# An antibody Fv against serine O-acetyltransferase from Bacteroidales

Target sequence: MTIYQGCTIGGIHGKGAPVLGDGVVMYAGAKVVGKIKIGNNVVIGANAVVVEDIPDNAVVVGVPGKVVSLNASKITKYFN

Starting Fv, numbered sequentially along each chain: VH: EVQLQQSGPELVKPGASVKMSCKASGYTFAYRSMHWVKQKPGQGLEWIGYIYAGLDVIKYNEKFKGKATLTSDKSSSTAYMELSSLTSEDSAVYYCARNHTFDYWGQGTLVTVSA VL: DIVMTQSPATLSVTPGDRVSLSCRASQSIGKLLHWYRQKSHESPRLLIKYANILESGIPSRFSGSGSGSDFTLSINSVEPEDVGVYYCQNTAGEQTTFGSGTKLEIK

Folding the sequences together gives this model.
């Protein structure tokens, strides 16, 4: 998992916490919040706020986070 | 268990406004988006917009700007939609639905606009 | 807006039949396509998300396929409880849009 500056992975008090898969990349300021599952090889864009389950290989951007692609694995190859 | 409980049916006159509610339980309301969807009798589905109460983010379908107003009350875990300047074209069932993939739906609120 | 076209409008079948419902987008949407079933007098229910991911609690006889602009929902052995209207939904555009629906009936 790769995490850039200012990222947050947080549960909600008394409500559970995120579960992240392998190979997740969180760009600067990205947040993953609540009892949700993040799949493998997910890319979370800068300042995105992810608040729902995300499938494998997704690219997620915005607030609230929205899946905009399922081709994240092409992007992560350049960073390994 | 996630549940979305909507307010009861409304019979209203043309030109009036109506405000309906969607009460969420079984998850943290402020941390998920709530969408609204229109379905005219015997017809398909039309997306109205969403509210993300956690950061007061609201987005509308352009067709419903000026018609629908989305609000929420985090303390009661309730989303609201107000429809203004009602006409017969607004007669429909209105659903609330959770998340961008609409994984849970309310039971619907029937609005009938009748002279 | 991205226009979602569903075909056929109505499909009449016998229990046990394998059926396929078509959804076409007016431009490429990748796999950002979701399927719902609405039974009579009920709310829609999510069946398939992201073209081919079966939602938890949905029977395995349902499957989805396609990418880009052409998508298919398949039921490999229709049961009487599958009667209803099936809608596809695009989430790729600025505004989410639905197809007009395919009504599935039992003969």
């Amino acid at each position: 998992m790769t995490i850039y500056q200012g990222c947050t992975i947080g549960g909600i008090h008394g409500k559970g916490a995120p579960v992240l898969g392998d190979g997740v990349v969180m760009y600067a300021g990205a947040k993953v919040v609540g009892k949700i599952k993040i799949g493998n090889n997910v890319v979370i864009g800068a300042n995105a706020v992810v608040v729902e389950d995300i499938p494998d290989n997704a690219v997620v951007v915005g607030v609230p986070g929205k899946v905009v692609s399922l081709n994240a694995s092409k992007i992560t190859k350049y960073f390994n | 268990e996630v549940q979305l409980q909507q307010s009861g049916p409304e019979l209203v006159k043309p030109g009036a406004s109506v405000k309906m509610s969607c009460k969420a339980s079984g998850y943290t309301f402020a941390y998920r988006s709530m969408h609204w969807v229109k379905q005219k009798p015997g017809q398909g589905l039309e997306w109205i917009g969403y509210i993300y109460a956690g950061l007061d983010v609201i987005k509308y379908n352009e067709k419903f700007k000026g018609k629908a107003t989305l609000t929420s009350d985090k303390s009661s875990s309730t989303a609201y939609m107000e429809l203004s300047s009602l006409t017969s074209e607004d007669s429909a069932v209105y659903y609330c639905a959770r998340n961008h993939t609409f994984d849970y739906w309310g039971q619907g609120t029937l609005v009938t606009v009748s002279a | 807006d991205i226009v979602m076209t569903q075909s056929p409008a109505t499909l009449s079948v016998t229990p046990g039949d394998r059926v396929s419902l078509s959804c076409r987008a007016s431009q490429s949407i990748g796999k950002l396509l979701h399927w719902y079933r609405q039974k009579s007098h009920e709310s829609p229910r999510l069946l398939i998300k992201y073209a081919n991911i079966l939602e938890s609690g949905i029977p395995s006889r349902f499957s989805g396929s396609g990418s880009g602009s052409d998508f298919t929902l398949s039921i490999n052995s229709v049961e009487p409880e599958d009667v209803g209207v099936y809608y596809c939904q695009n989430t790729a555009g600025e505004q989410t849009t639905f197809g007009s629906g395919t009504k599935l009936e039992i003969k």

All structures and binding effects described here are predicted by computer, and none has been measured at the bench.

## The VH loops and CDR-L1

The first candidate carries VH T28W, in CDR-H1, and ranks level with the starting design. The threonine packs against target I12, and the tryptophan keeps that contact while reaching on to target K15. An indole ring can lie along the aliphatic part of a lysine, but both target residues are in a loop, and covering more of it seems to be worth little. The starting design remains the incumbent.

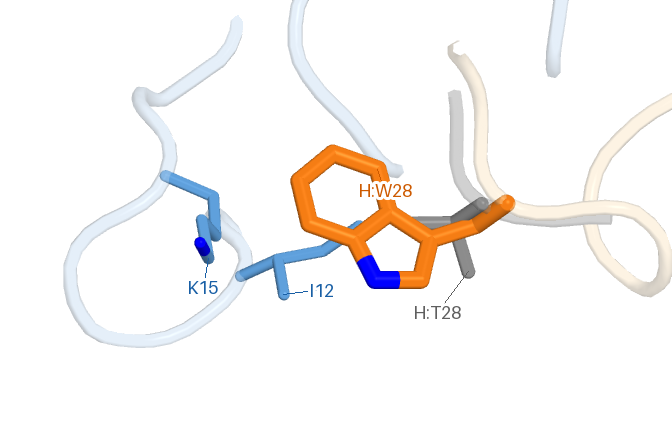
VH T28W beside target I12 and K15, with the old side chain in gray, the new one in orange and the target's residues in blue. Each close-up shows one of several predicted models, with close polar atoms joined by dashes; the text counts only contacts that most of the models share.

The next candidate pairs VH Y52K in CDR-H2 with VL L32N in CDR-L1, and it scores far below the incumbent. In the incumbent, VH Y52 rests on target V51, V63 and P64, while VL L32 lies against target V67 and V68. The candidate yields no reliable model of the complex, so its new contacts cannot be read. Both swaps put a charged or polar group where a hydrophobic side chain meets hydrocarbon, which plausibly costs packing and leaves that group short of partners. Either could be responsible, and both are dropped.

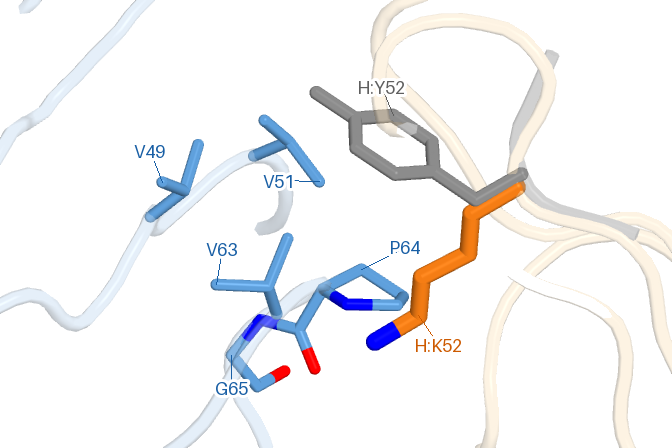
VH Y52K, laid onto the earlier design's pose, with target V49, V51, V63, P64 and G65.

Combining VH N99M in CDR-H3 with VL L32I is computed to be strongly unfavorable. Again the Fv cannot be placed on the target with confidence. VH N99 ordinarily sits against target E52, and methionine would replace its short polar amide with a longer, nonpolar chain beside an acid. Isoleucine keeps VL 32 hydrophobic but branches closer to the backbone than leucine, which could spoil the fit against target V67 and V68. The blame cannot be divided between the two swaps, and the incumbent stands.

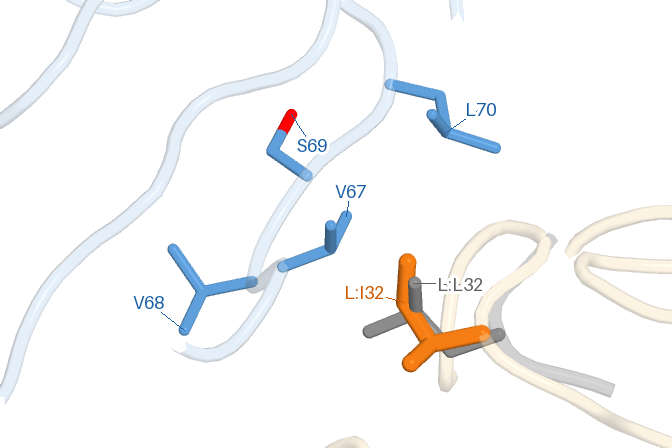
VL L32I with target V67, V68, S69 and L70.

VH V57A, in CDR-H2, makes no appreciable difference to the ranking. Valine packs against target V63, whereas alanine only grazes it. Removing two methyl groups from a tightly buried position would usually carry a cost, so this contact is probably peripheral. The incumbent keeps its valine.

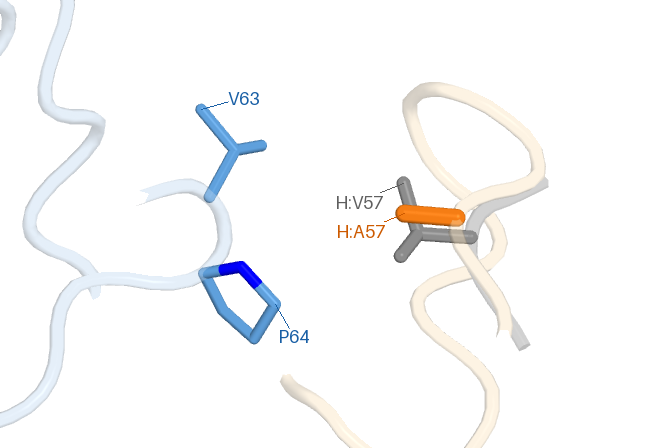
VH V57A near target V63 and P64.

With VL K31G, in CDR-L1, the candidate ranks better than the incumbent. The lysine lies against target L70, and glycine all but gives up that contact. The neighboring VL L32, however, now packs on L70 as well as on target V67 and V68. A likely reading is that removing a long, charged side chain lets a leucine meet a leucine, a better chemical match. Glycine's extra backbone freedom may also help the loop settle. This candidate becomes the incumbent, and VL G31 is carried forward.

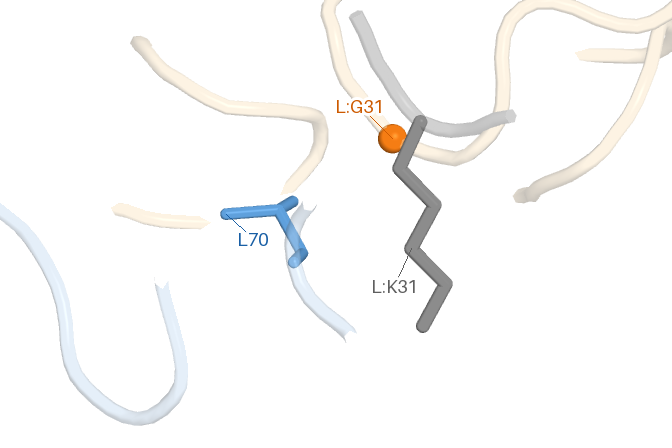
VL K31G next to target L70.

## Around target E52, V63 and the K66 strand

VH T101Y, in CDR-H3, scores about the same as the incumbent. Threonine hardly reaches target E52, while tyrosine packs against it and forms a hydrogen bond to the backbone of target D53. Nearby, VH R32 picks up a hydrogen bond to the backbone of target K35, and VH H100 gains one to E52 but loses its bond to the backbone of target P64. The new bonds may do little more than offset the lost one and the water they displace, since polar groups on a surface already have partners in the solvent. The swap is not kept.

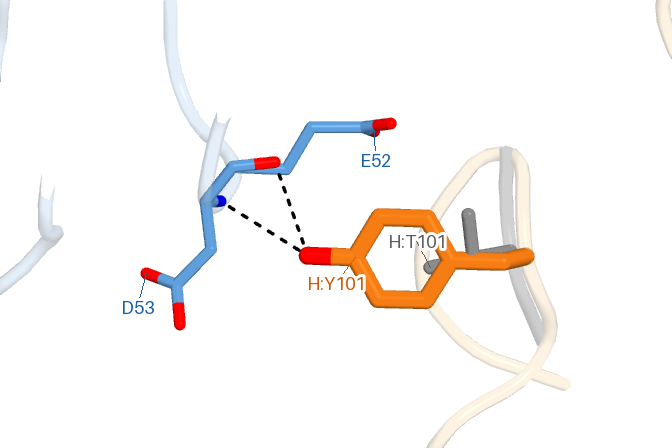
VH T101Y with target E52 and D53.

Placing VH L55F in CDR-H2 leaves the ranking essentially unchanged. Leucine is in only marginal contact with target V63, and phenylalanine packs on both target V49 and V63. At the same time, VH V57 loses its contact with V63. The ring suits these valines chemically, but it seems partly to take over surface that a neighbor already covers. VH L55 stays in the incumbent.

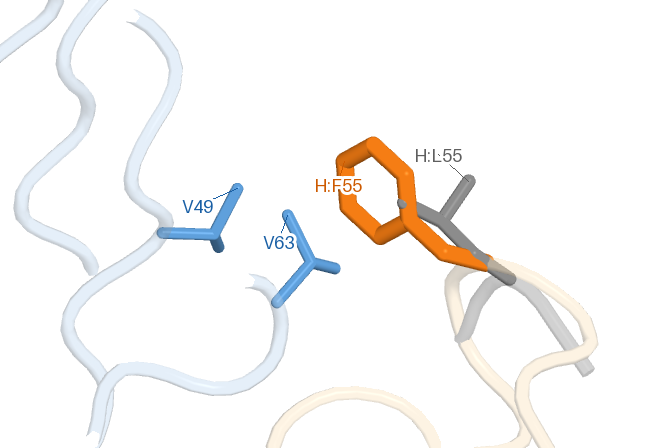
VH L55F against target V49 and V63.

On its own, VL L32K ranks far worse than the incumbent. The leucine it replaces now covers target V67, V68 and L70, and with lysine there the modelling gives no trustworthy bound arrangement. The inference is that this hydrophobic patch accepts a charge poorly, as none of those side chains can compensate for the water that lysine would shed. This swap isolates the position and shows that it is sensitive. It makes the earlier asparagine and isoleucine plausible contributors to their candidates' poor results, without proving either. The leucine is retained.

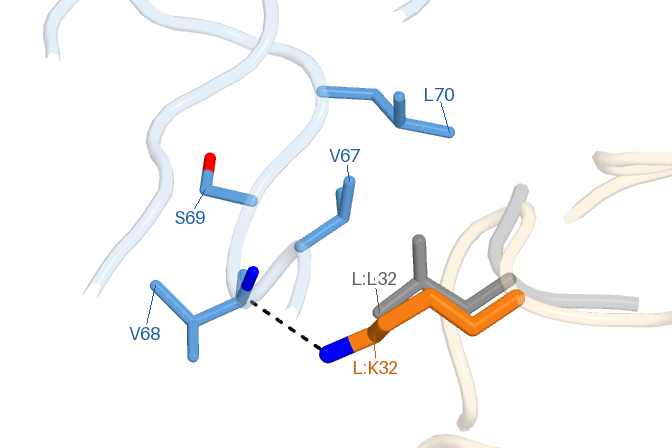
VL L32K with target V67, V68, S69 and L70.

VL T91S, in CDR-L3, is computed to be neutral. Both threonine and serine make a hydrogen bond to target K66 through their own backbone. Because that bond uses main-chain atoms, losing a side-chain methyl group can be expected to matter little as long as the loop holds its shape. The incumbent is unchanged.

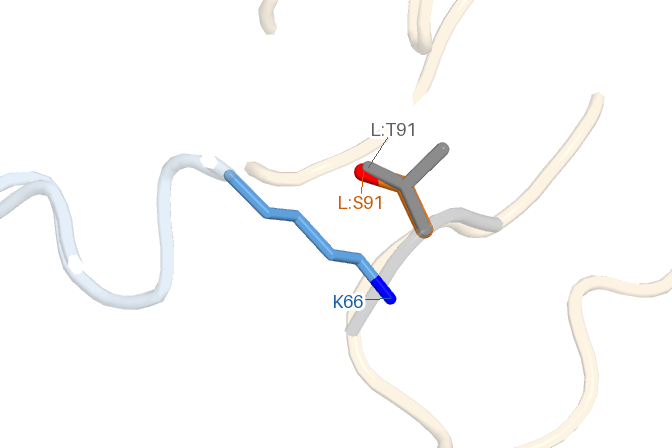
VL T91S beside target K66.

## CDR-H1, CDR-H2 and CDR-L3

A candidate with both VH Y31W in CDR-H1 and VH Y52T in CDR-H2 scores above the incumbent. Tryptophan packs on target I12 and V33, just as tyrosine does, but offers them a broader nonpolar face. At VH 52, the tyrosine's packing on target V63 and P64 dwindles to a faint touch between threonine and P64. VH L55 now packs on target V49 and P64, perhaps making up for the missing ring. VH R32 gains a hydrogen bond to the backbone of target K35, while VH H100 loses both its bond to the P64 backbone and its packing on target K66.

The gain could come from the larger ring, from the rearrangement around the smaller threonine, or from both, so neither swap can be credited alone. The two enter the incumbent together, joining VL G31.

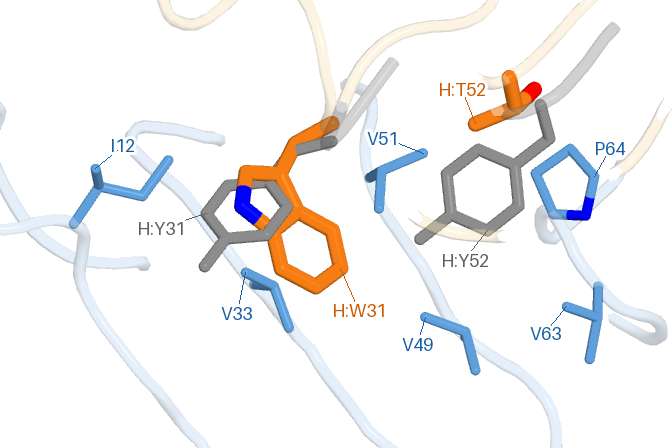
VH Y31W and VH Y52T with target I12, V33, V49, V51, V63 and P64.

Back in CDR-L3, VL G93S ranks neither better nor worse. The backbone hydrogen bond from this position to target K66 survives, and the serine adds no new contact. As at VL 91, the useful part appears to be the main chain, and a small side chain is tolerated. Glycine remains in the incumbent.

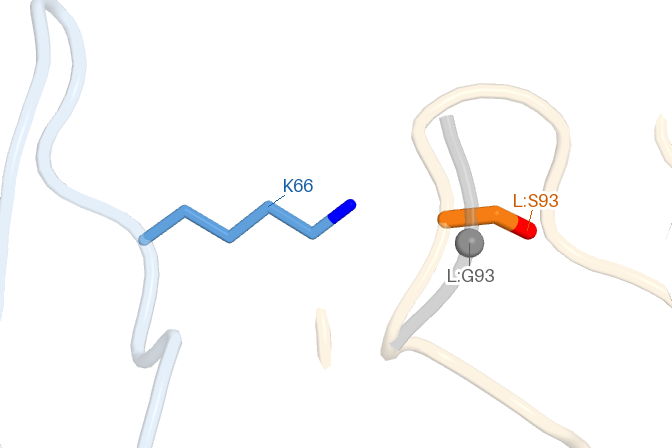
VL G93S beside target K66.

The swap VH T52F is computed to be favorable. Where threonine only brushes target P64, phenylalanine packs across target V49, V51, V63 and P64. VH L55 and VH V57 give up their contacts with P64, and VH H100 regains its packing on target K66 while losing a hydrogen bond to target E52.

Valines and a proline make a nonpolar bed for a phenyl ring, and filling it probably outweighs those losses. The ring is not indispensable, since the threonine design is itself an improvement on its predecessor. Phenylalanine is also not compared directly with the original tyrosine, so the value of dropping the hydroxyl is unknown. The new incumbent carries VH W31, VH F52 and VL G31.

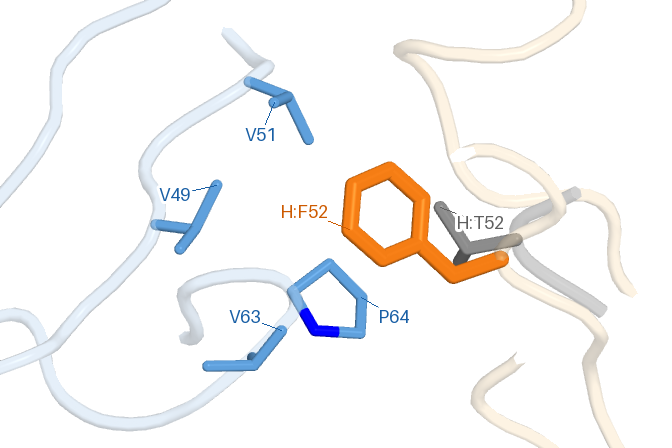
VH T52F among target V49, V51, V63 and P64.

## CDR-L2 and CDR-H1

VL Y50V, in CDR-L2, scores below the incumbent. Tyrosine spans target P55, V67 and L70, whereas valine keeps P55 and L70 but no longer reaches V67. VH H100 recovers its hydrogen bond to the backbone of target P64, which is evidently not enough to compensate. Since valine is itself hydrophobic, the shortfall is more likely one of size and shape, with a flat ring bridging residues that a short branched chain cannot. The tyrosine stays.

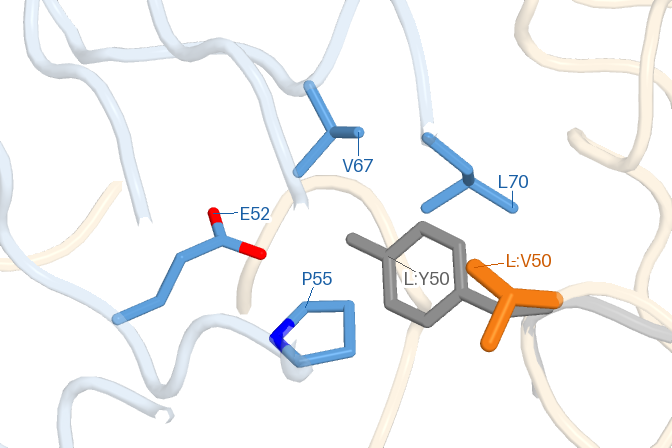
VL Y50V with target E52, P55, V67 and L70.

For VH T28S, the ranking holds about steady. Serine maintains the contact that threonine makes with target I12. With both a smaller and a much larger side chain making little difference here, the position looks like a permissive edge of the interface. The incumbent keeps threonine.

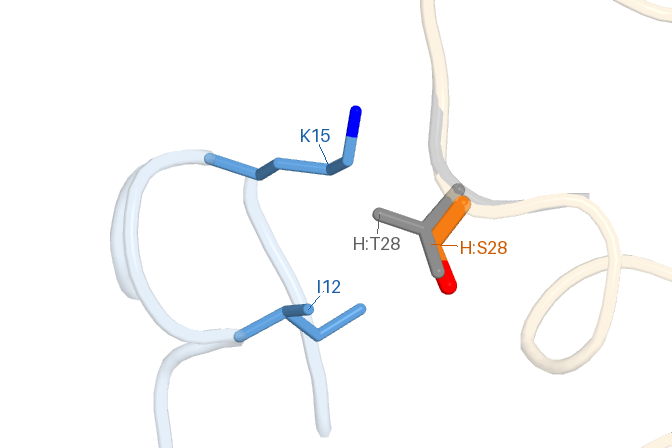
VH T28S near target I12 and K15.

Introducing VH S33F in CDR-H1 sends the candidate far below the incumbent. Serine makes only glancing contact with target E52 and P64. Phenylalanine packs on both and on target V51, and VH V57 also gains contact with P64. Established contacts give way, however: VH W31 loses target V33, VH Y50 loses P64, and VH F52 loses target V49. The new ring probably crowds a space that its aromatic neighbors already surround, pushing them off their partners, and it may also shield the E52 carboxylate from water. The swap is discarded.

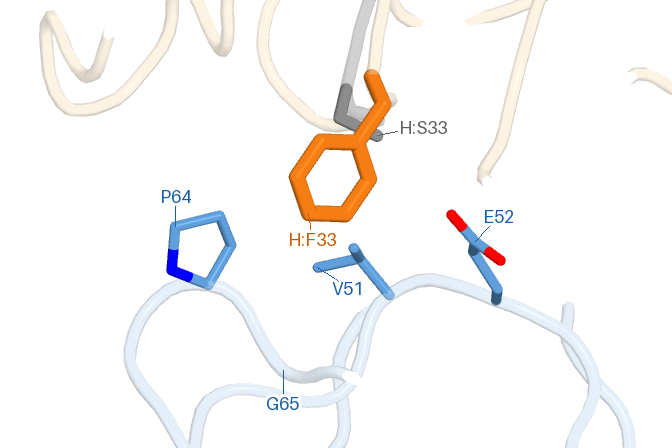
VH S33F with target V51, E52, P64 and G65.

## The interface as a whole

The best design is the incumbent that emerges from VH T52F. It differs from the start by VH Y31W, VH Y52F and VL K31G, ranks far better than the starting design, and has a confidently predicted interface.

Final sequence: VH: EVQLQQSGPELVKPGASVKMSCKASGYTFAWRSMHWVKQKPGQGLEWIGYIFAGLDVIKYNEKFKGKATLTSDKSSSTAYMELSSLTSEDSAVYYCARNHTFDYWGQGTLVTVSA VL: DIVMTQSPATLSVTPGDRVSLSCRASQSIGGLLHWYRQKSHESPRLLIKYANILESGIPSRFSGSGSGSDFTLSINSVEPEDVGVYYCQNTAGEQTTFGSGTKLEIK

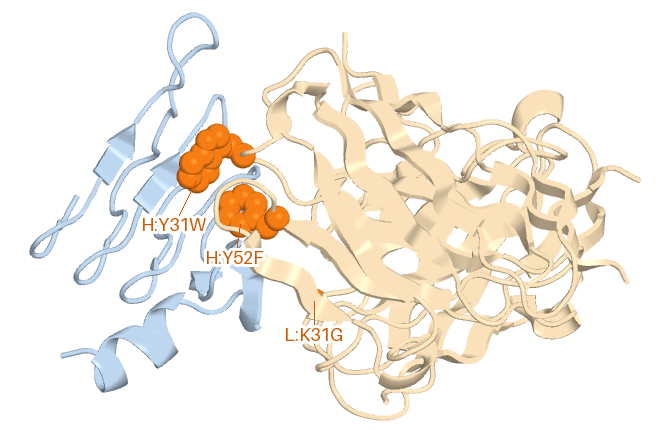
The whole final complex, with the target in pale blue, the binder in pale orange and the side chains that differ from the start as orange spheres.

The predictions favor a binder that covers the target's hydrophobic patches with well-fitted nonpolar side chains. Target V49, V51, V63 and P64 suit a phenyl ring at VH 52, flanked by VH Y50 and VH L55. Target I12 and V33 accommodate a large aromatic at VH 31, though tryptophan's individual contribution is unresolved. Target P55, V67, V68 and L70 are best served, among the residues tried, by leucine at VL 32 and tyrosine at VL 50, with glycine leaving room at VL 31.

The modelled polar contacts rely largely on backbone atoms. VH R32 bonds to the main chain of target K35 and V51, the VH H100 backbone bonds to target E52 with VH N99 packed alongside, and the backbones of VL 91 and VL 93 bond to target K66. Small residues are enough at those two VL positions. The swaps tried at VH 28, 55, 57 and 101 bring no predicted gain, even when they add contacts.

The predictions argue against a charge at VL 32, a short side chain at VL 50 and bulk at VH 33. They favor added hydrophobic surface where it fills open space without dislodging the aromatic residues already in place.